# Fitting a minibinder to a DUF4422 domain-containing protein

The site on this DUF4422 domain-containing protein from Eubacteriales posed a problem of mixed chemistry. Aromatic and aliphatic side chains lay close to lysines and arginines, so a binder had to cover an oily surface without stranding nearby charges away from water.

Target sequence: MSIYIVTHKIFDIPKENGYIPIQVGAIRGHVLPKGAYFDDDGDNISDKNKNYCELTGIYWLWKHVKDDYIGIVHYRRYFSRHYNGRLLSKSDIEKQLKKHDMILPFIRHLDKTVIEQYCESGYKKDLFITGEVIKEKYPEYYDEFEKFINGKDVYFGNMFITSKTIYDDMCRWMFDILFEVERRVDVSEYSEYFSRIYGFISERLLYVYVSHNKLDIFETGVVNTEEKWSFKKRFLTGIKRVINYYLKG

Starting binder, with 69 residues in three helices: GKTKAQERAEFRAEAYANLTELYRTDRAGFLELWRLSQKALSVAPDDDHVQYYRDLDEVFREVYEELRQ

The predicted pose of the binder on its target:
């Protein structure tokens, strides 16, 4: 089992075993030290990083690694069971993956629909094009997609830990959809932020895949290593989320 | 890698040091955080959360008894 840390820059690598940095967009130049992975070798989409963001690393790992279990996290965002500043241990992860199909962040309950929230970082038409692609290529997913974009629940971050079997099937499905959306959408006039379109769409597609396939999910907390939270704030936030999540569920 | 016992001991040591400082600088905040941690224990959904919040409750109690004089 390996947990890959997607990054575009040098950072302080966690000391825990099994964390492996991968540089995304690496075709533009290698900056990570020896021992990192780079997304620009062999079968890759490294040159699409401006639009695909971390997905260029996710694609490379799909094509080149043969772990039995695989995790995707970010250079500043990691899974933590209790928001106490401690990362999930290998033992914790293995225990949960014996009982669950995938580890995800706590689901976000929005105050608006997914469509409305997506418009903060993208154009509504691109979600509708994504829906049309799903209807044509994967019609069995279309009802779930429609229900999802009109709902208020989403998994953010493009971060998860799962079996390589699930990872590979999800990547096959997701990239088949995203490459077709790319053929239909002209991003040449998009702002720098809006041009990250496929990174944003993939966050939404993750929910659709998980929900349609009825995957058994273990949800847990995420810590940001660049945020200067006091001990009190870390534990208070984690405690409140446990109370609200499990008491309501 | 670390054993579960080693992880629990490291967590307890970190919690003790930080909760001692919290008690000394914000006693009301310490007591409120303790109350909320007891609520989290009461709704804990599995054995790992139960163990985590029991360990935390023990540390709160140890700090409180040491410093409340």
């Amino acid at each position: 089992m390996s947990i890959y840390i997607v990054t575009h820059k040098i950072f302080d690598i966690p000391k825990e075993n099994g964390y492996i940095p991968i540089q995304v967009g690496a075709i533009r130049g290698h900056v990570l030290p020896k021992g990192a992975y780079f997304d620009d070798d062999g079968d890759n989409i490294s040159d699409k990083n401006k639009n695909y963001c971390e997905l260029t690393g996710i694609y490379w790992l799909w094509k080149h690694v043969k772990d039995d279990y695989i995790g995707i996290v970010h250079y500043r965002r990691y899974f933590s069971r209790h928001y106490n500043g401690r990362l999930l241990s290998k033992s914790d992860i293995e225990k949960q993956l014996k009982k669950h199909d995938m580890i995800l962040p706590f689901i976000r309950h929005l105050d608006k629909t997914v469509i409305e929230q997506y418009c903060e970082s993208g154009y509504k038409k691109d979600l509708f094009i994504t829906g049309e692609v799903i209807k044509e290529k994967y019609p069995e997913y279309y009802d779930e997609f429609e229900k999802f974009i009109n709902g208020k629940d989403v998994y953010f971050g493009n971060m998860f830990i799962t079996s390589k079997t699930i990872y590979d099937d999800m990547c096959r499905w997701m990239f088949d959809i995203l490459f077709e959306v790319e053929r239909r959408v002209d991003v040449s006039e998009y702002s720098e932020y809006f041009s990250r379109i496929y990174g944003f769409i993939s966050e939404r597609l993750l929910y659709v895949y998980v929900s349609h396939n009825k995957l058994d999910i273990f949800e847990t907390g995420v810590v940001n290593t660049e945020e200067k939270w006091s001990f009190k704030k870390r534990f208070l936030t984690g405690i409140k989320r446990v109370i609200n999540y499990y008491l309501k569920g | 890698g670390k054993t579960k016992a080693q992880e629990r001991a490291e967590f307890r040591a970190e919690a003790y040091a930080n909760l001692t400082e919290l008690y000394r600088t914000d006693r009301a905040g310490f007591l409120e955080l303790w109350r909320l941690s007891q609520k989290a224990l009461s709704v804990a959904p599995d054995d790992d959360h139960v163990q985590y919040y029991r360990d935390l409750d023990e540390v709160f109690r140890e700090v409180y008894e040491e410093l409340r004089q």

Each effect described rests on a computer model's assessment of the interface, and neither structures nor outcomes were measured. Every variant was made from, and compared with, the best design so far, called the template.

## 1. V to W at position 43

This change enlarged a side chain in binder helix 2. The starting design had no reliable placement on the target, so the partners of V43 were unknown. Tryptophan was expected to hurt. The variant could not be placed reliably either, leaving no contacts to explain why.

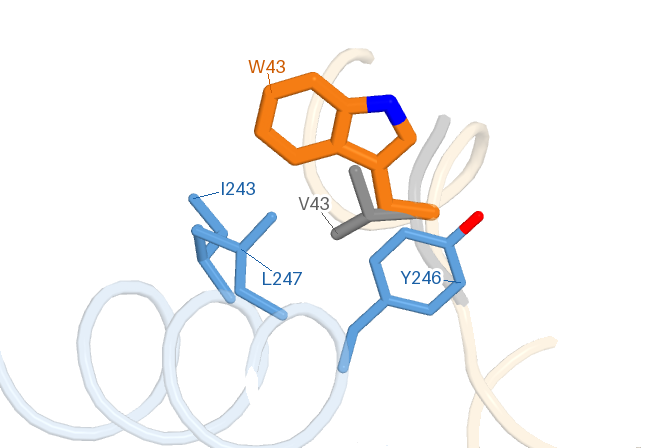
V to W at position 43, with the old side chain gray, the new one orange, and target I243, Y246 and L247 blue. Here and below, any dashes link polar atoms that lie close in one sampled model; the description keeps to bonds found in a majority of the models.

## 2. Y to F at position 53

Here Y53 in binder helix 3 gave up its hydroxyl but kept its ring. The change was expected to hurt. With the binder's position still uncertain, the loss could not be traced to any particular hydrogen bond.

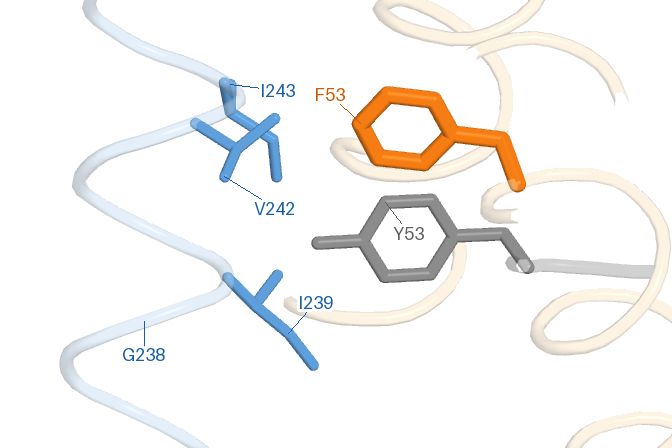
Y to F at position 53, shown with target G238, I239, V242 and I243.

## 3. L to A at position 36, Y to K at position 53

A leucine in binder helix 2 was shortened, and Y53 traded its ring for a flexible, positive side chain. Together they were expected to hurt. Both removed hydrophobic bulk, but no trustworthy complex was available to support that explanation.

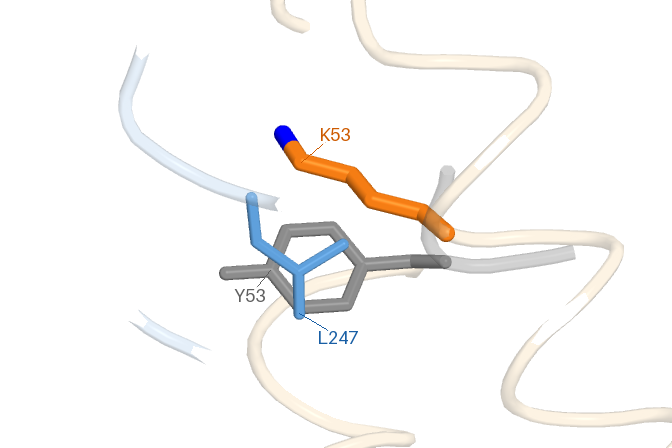
Y to K at position 53 with target L247, the old binder overlaid on the new pose.

## 4. E to R at position 14, D to L at position 46

This variant reversed a charge in binder helix 1 and removed one from the loop before helix 3. The pair was expected to hurt, for reasons that its unsettled placement left open.

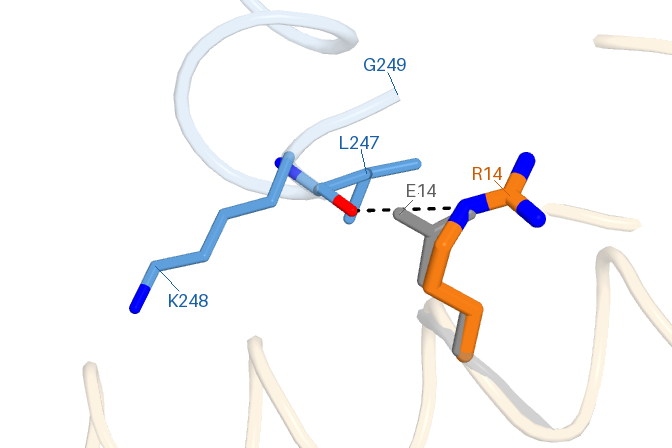
E to R at position 14 with target L247, K248 and G249, the old binder overlaid on the new pose.

## 5. L to I at position 36, D to Q at position 48

Binder L36 became its beta-branched isomer, and D48 in helix 3 became a longer, neutral amide. These changes were expected to hurt, again without interpretable contacts. The starting design remained the template.

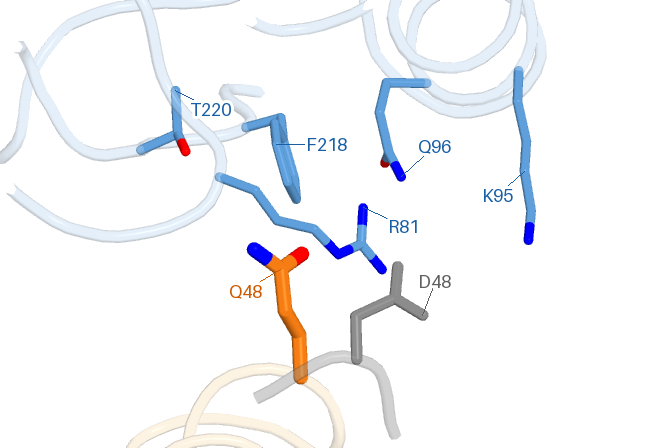
D to Q at position 48, shown with target R81, K95, Q96, F218 and T220.

## 6. E to W at position 7

A glutamate in binder helix 1, with no assignable partners, became a large aromatic residue. This was expected to help greatly, and the variant became the template.

The binder now had a credible placement, with W7 lying against target loop residues G85 and R86. A flat indole can cover both exposed glycine backbone and an arginine side chain, which may have supplied an anchor.

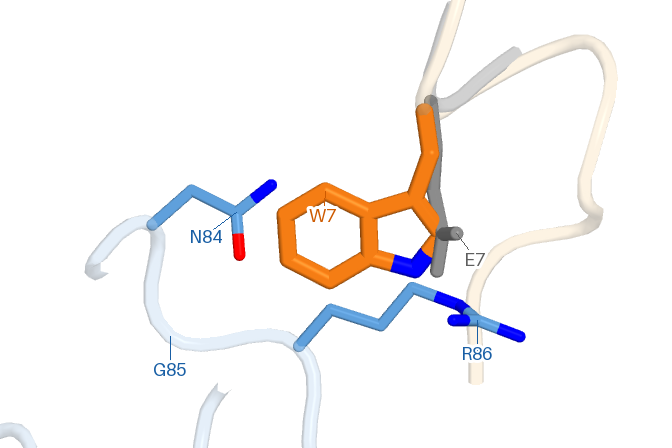
E to W at position 7 with target N84, G85 and R86, the old binder overlaid on the new pose.

## 7. E to D at position 14, A to L at position 15

Both original residues rested on target F231, and binder E14 also formed a salt bridge with target R234. Changing them was expected to hurt badly, so the template stayed.

The binder no longer settled in a reliable position. Leucine may have crowded F231, or the shorter aspartate, which favors helices less, may have disturbed helix 1. The pairing left these possibilities unresolved.

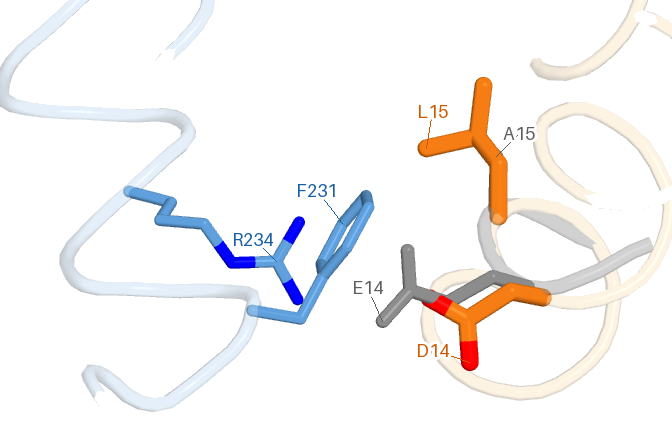
E to D at position 14 and A to L at position 15 with target F231 and R234, the variant overlaid on the earlier pose.

## 8. K to A at position 39, D to F at position 48

Binder K39 lay against target I243, while D48 made a salt bridge with target R81 and a hydrogen bond to H82. Replacing both was expected to hurt, and neither change was kept.

A39 had no lasting contact, and F48 met target R81, L88, D92 and F218. The binder shifted, gaining contacts with target Y246 but losing the salt bridge from its D46 to R81. The new packing probably failed to repay the lost polar bonds, the lost I243 contact, or both.

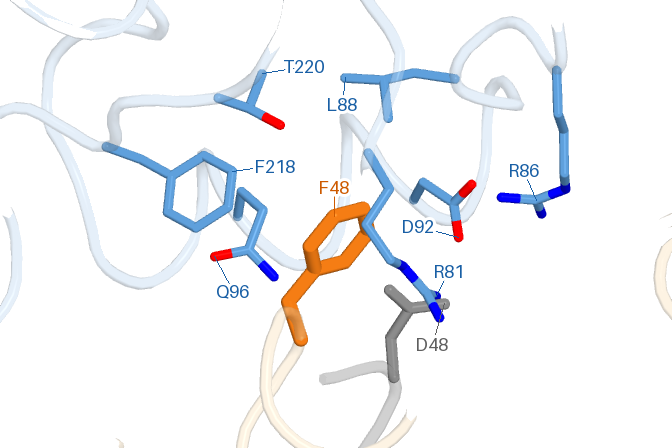
D to F at position 48, among target residues including R81, L88, D92 and F218.

## 9. L to E at position 22, P to T at position 45

L22 in binder helix 1 had no consistent target partner, whereas loop residue P45 leaned on target Y246. The combination was expected to help, and both changes entered the template.

E22 formed a salt bridge with target K232. T45 only grazed Y246, but binder A44 now packed there, and the backbone of D46 hydrogen-bonded to it. D46 also paired with target K99, although binder H49 lost its hydrogen bond to R81. The benefit could have come from the new charge pair at position 22, a more adaptable loop, or both.

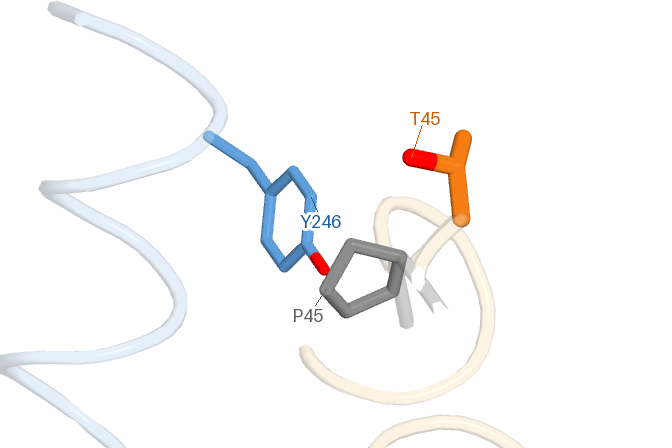
P to T at position 45, shown with target Y246.

## 10. D to V at position 48, Y to R at position 53

Binder D48 paired with target R81 and K95 and hydrogen-bonded to H82, but sat near the like charge of D92. Binder Y53 covered target I239 and V242. The changes were expected to make little difference and were not adopted.

V48 packed against target R81 and F218, while R53 kept the I239 contact and hydrogen-bonded to the backbone of G238. New contacts and relief from repulsion may have balanced the missing salt bridges.

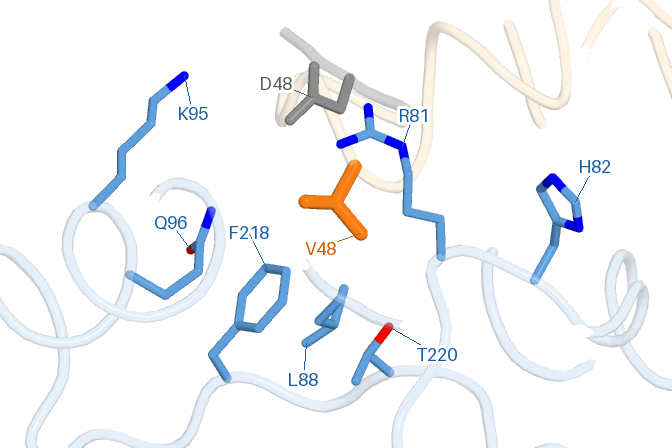
D to V at position 48, among target residues including R81, H82, K95 and F218.

## 11. E to S at position 14

Binder E14 still touched target F231 and paired with R234. Serine was expected neither to help nor to hurt, and the template kept glutamate.

S14 only brushed target N84 and F231, so the salt bridge appeared dispensable. That cast suspicion on L15 in variant 7, although serine and aspartate need not behave alike.

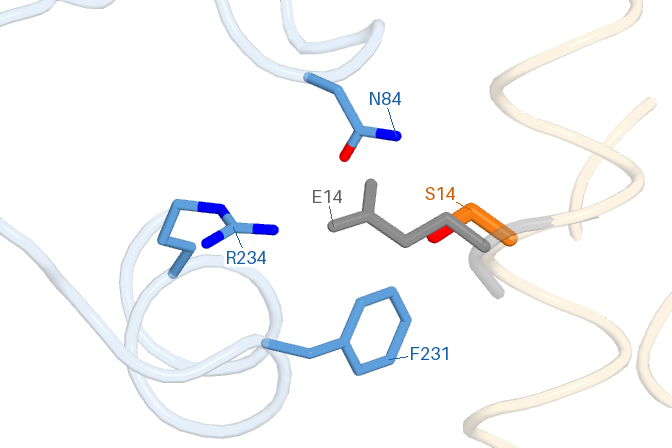
E to S at position 14, shown with target N84, F231 and R234.

## 12. N to I at position 18, L to F at position 36

N18 in binder helix 1 contacted target F231, and L36 skimmed target L236, I239, K240 and I243. This pair was expected to hurt severely and was dropped.

I18 reached F231 and K232, but F36 made only glancing contact with I239 and I243. Binder W7 lost target G85, and E14 lost its salt bridge. One or both replacements may have nudged helix 1 out of its fit.

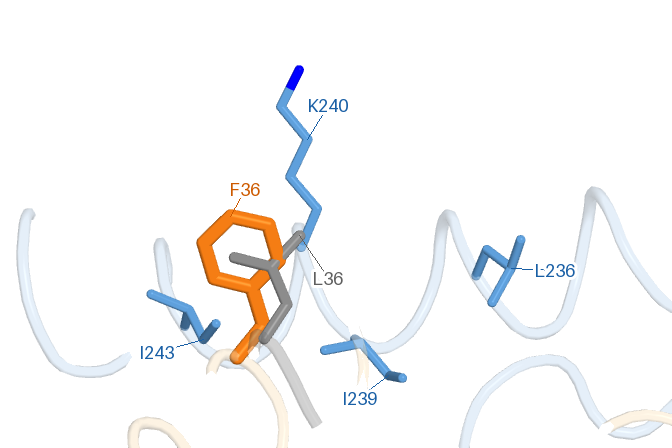
L to F at position 36, shown with target L236, I239, K240 and I243.

## 13. Y to K at position 52

Y52 in binder helix 3 nestled against target H82 and Y83. A lysine there was expected to hurt, so tyrosine stayed.

K52 retained only H82, and binder A15 lost touch with target F231. A thin, charged chain probably fitted these aromatic loop residues less well than a broad ring did.

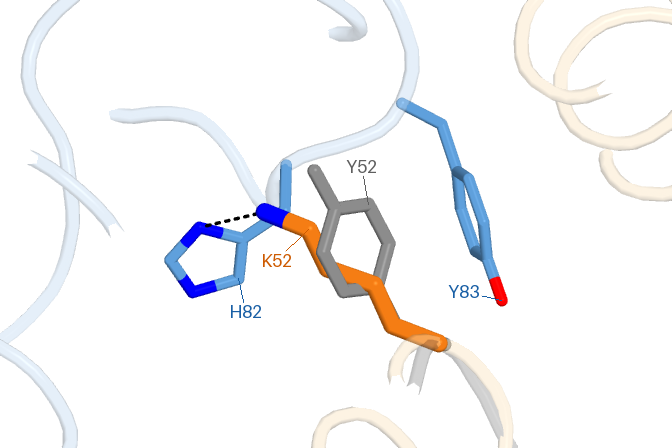
Y to K at position 52, shown with target H82 and Y83.

## 14. A to V at position 44, L to A at position 56

Binder loop residue A44 touched target Y246, and L56 in helix 3 touched target F235. Enlarging one while trimming the other was expected to help substantially, making this the new template.

Both positions kept their partners. Elsewhere, binder F11 gained target F231 and F235, and W7 gained N84, while the D46 bridge to target K99 and the Y53 contact with V242 disappeared. Alanine may have made room around F235, and valine may have covered Y246 better, but neither was tested alone.

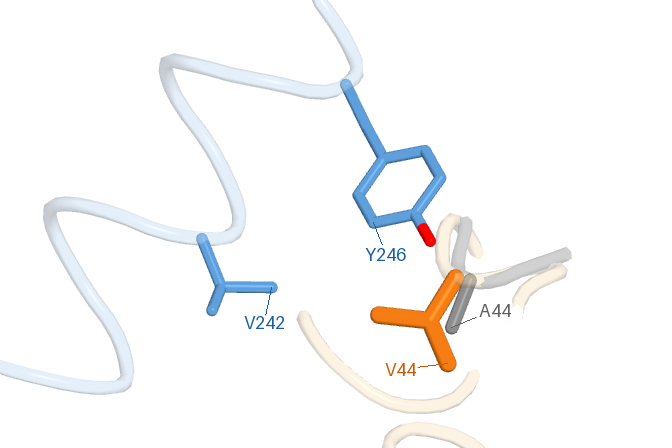
A to V at position 44, shown with target V242 and Y246.

## 15. W to L at position 7, H to D at position 49

Binder W7 lay on target N84 and R86. H49 in binder helix 3 sat among target F218, V242 and Y246, hydrogen-bonding to the last. Little net effect was expected from replacing them, and the template was unchanged.

L7 still touched R86. D49 paired with target R81 and hydrogen-bonded to H82 and Y246, while binder D48 lost its bond to H82. Polar gains plausibly offset the reduced packing.

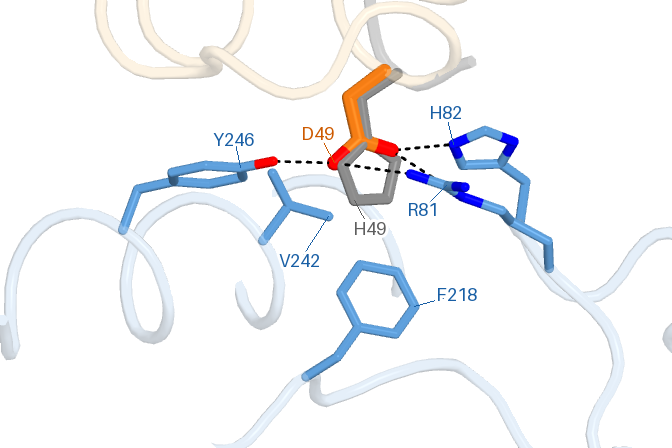
H to D at position 49, shown with target R81, H82, F218, V242 and Y246.

## 16. A to M at position 40

A40 in binder helix 2 sat against target I243. Lengthening it was expected to hurt, and alanine was retained.

M40 reached target I239 and V242 as well, yet binder F11 lost F235, L36 lost I239, and D47 lost its salt bridge with K95. Methionine seemed to act as a wedge, gaining contacts at the expense of other residues.

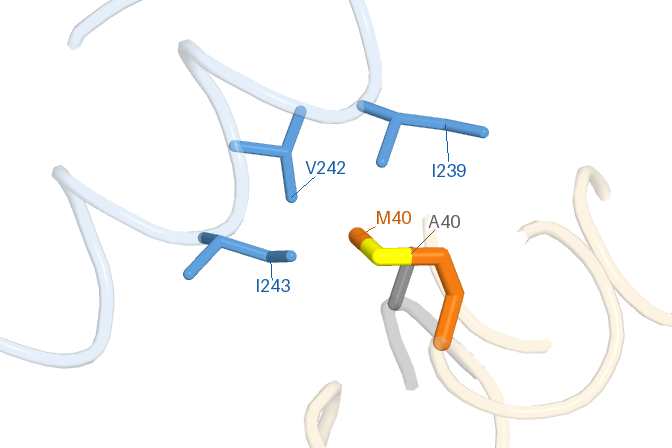
A to M at position 40, shown with target I239, V242 and I243.

## 17. A to I at position 15, Y to Q at position 52

Binder A15 touched target F231, while Y52 spanned target H82 and F235. Together the changes were expected to hurt greatly, and they were set aside.

I15 stayed on F231, and Q52 hydrogen-bonded to H82 and touched Y83 but no longer F235. Binder F11 lost both target phenylalanines, and E14 lost F231. Crowding at position 15 and removal of the ring at 52 could each have contributed.

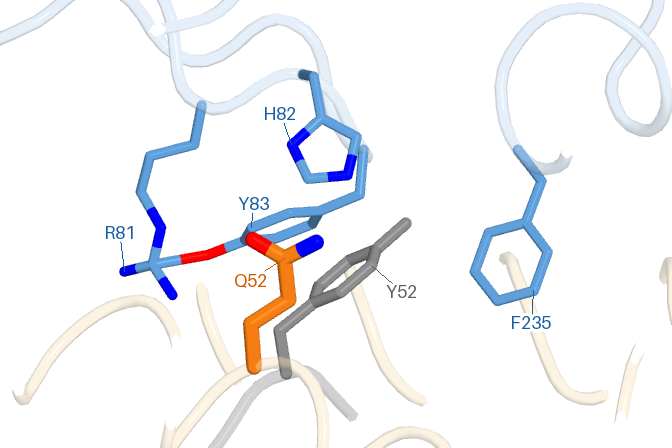
Y to Q at position 52, shown with target R81, H82, Y83 and F235.

## What this target wanted from a binder

Variant 14 was the best overall, with a confidently modelled interface predicted to be far better than the start's. It carried E to W at position 7, L to E at 22, A to V at 44, P to T at 45 and L to A at 56.

Final sequence: GKTKAQWRAEFRAEAYANLTEEYRTDRAGFLELWRLSQKALSVVTDDDHVQYYRDADEVFREVYEELRQ

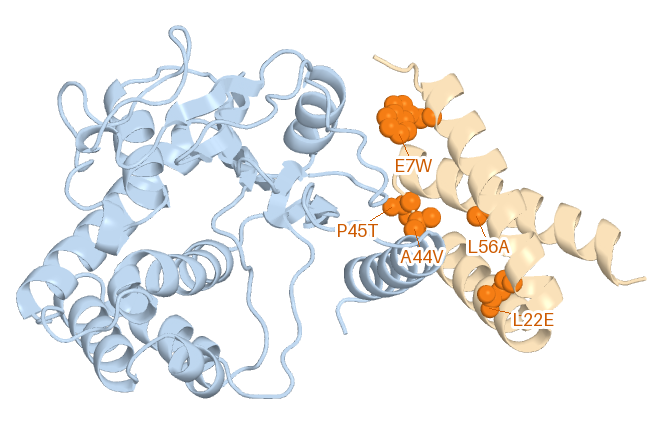
The final complex, with the target pale blue, the binder pale orange, and side chains that differ from the start as orange spheres.

The predictions favored close coverage of the target's hydrophobic helix. Binder F11, Y52 and F60 gathered around target F235, with F11 also meeting F231. Binder L36 and Y53 covered I239, and V43 and V44 covered Y246. Against the target's loop, the predictions favored an aromatic ring at binder position 52 and a hydrophobic residue at 7, where tryptophan gave the only gain traced to a single change and leucine was tolerated alongside D49.

Around this packing, the favored design set acidic E22 against target K232, D46 and D48 against R81, and D47 against K95. Individual salt bridges seemed negotiable, since those at binder positions 14 and 48 were absent from variants that fared about as well as their template.

The predictions also favored keeping alanine at binder position 40 and, on the weaker evidence of paired changes, alanine at 15 and 56 and leucine at 36. They argued against removing the ring at 52, and against adding bulk where a small side chain already met the target's helix.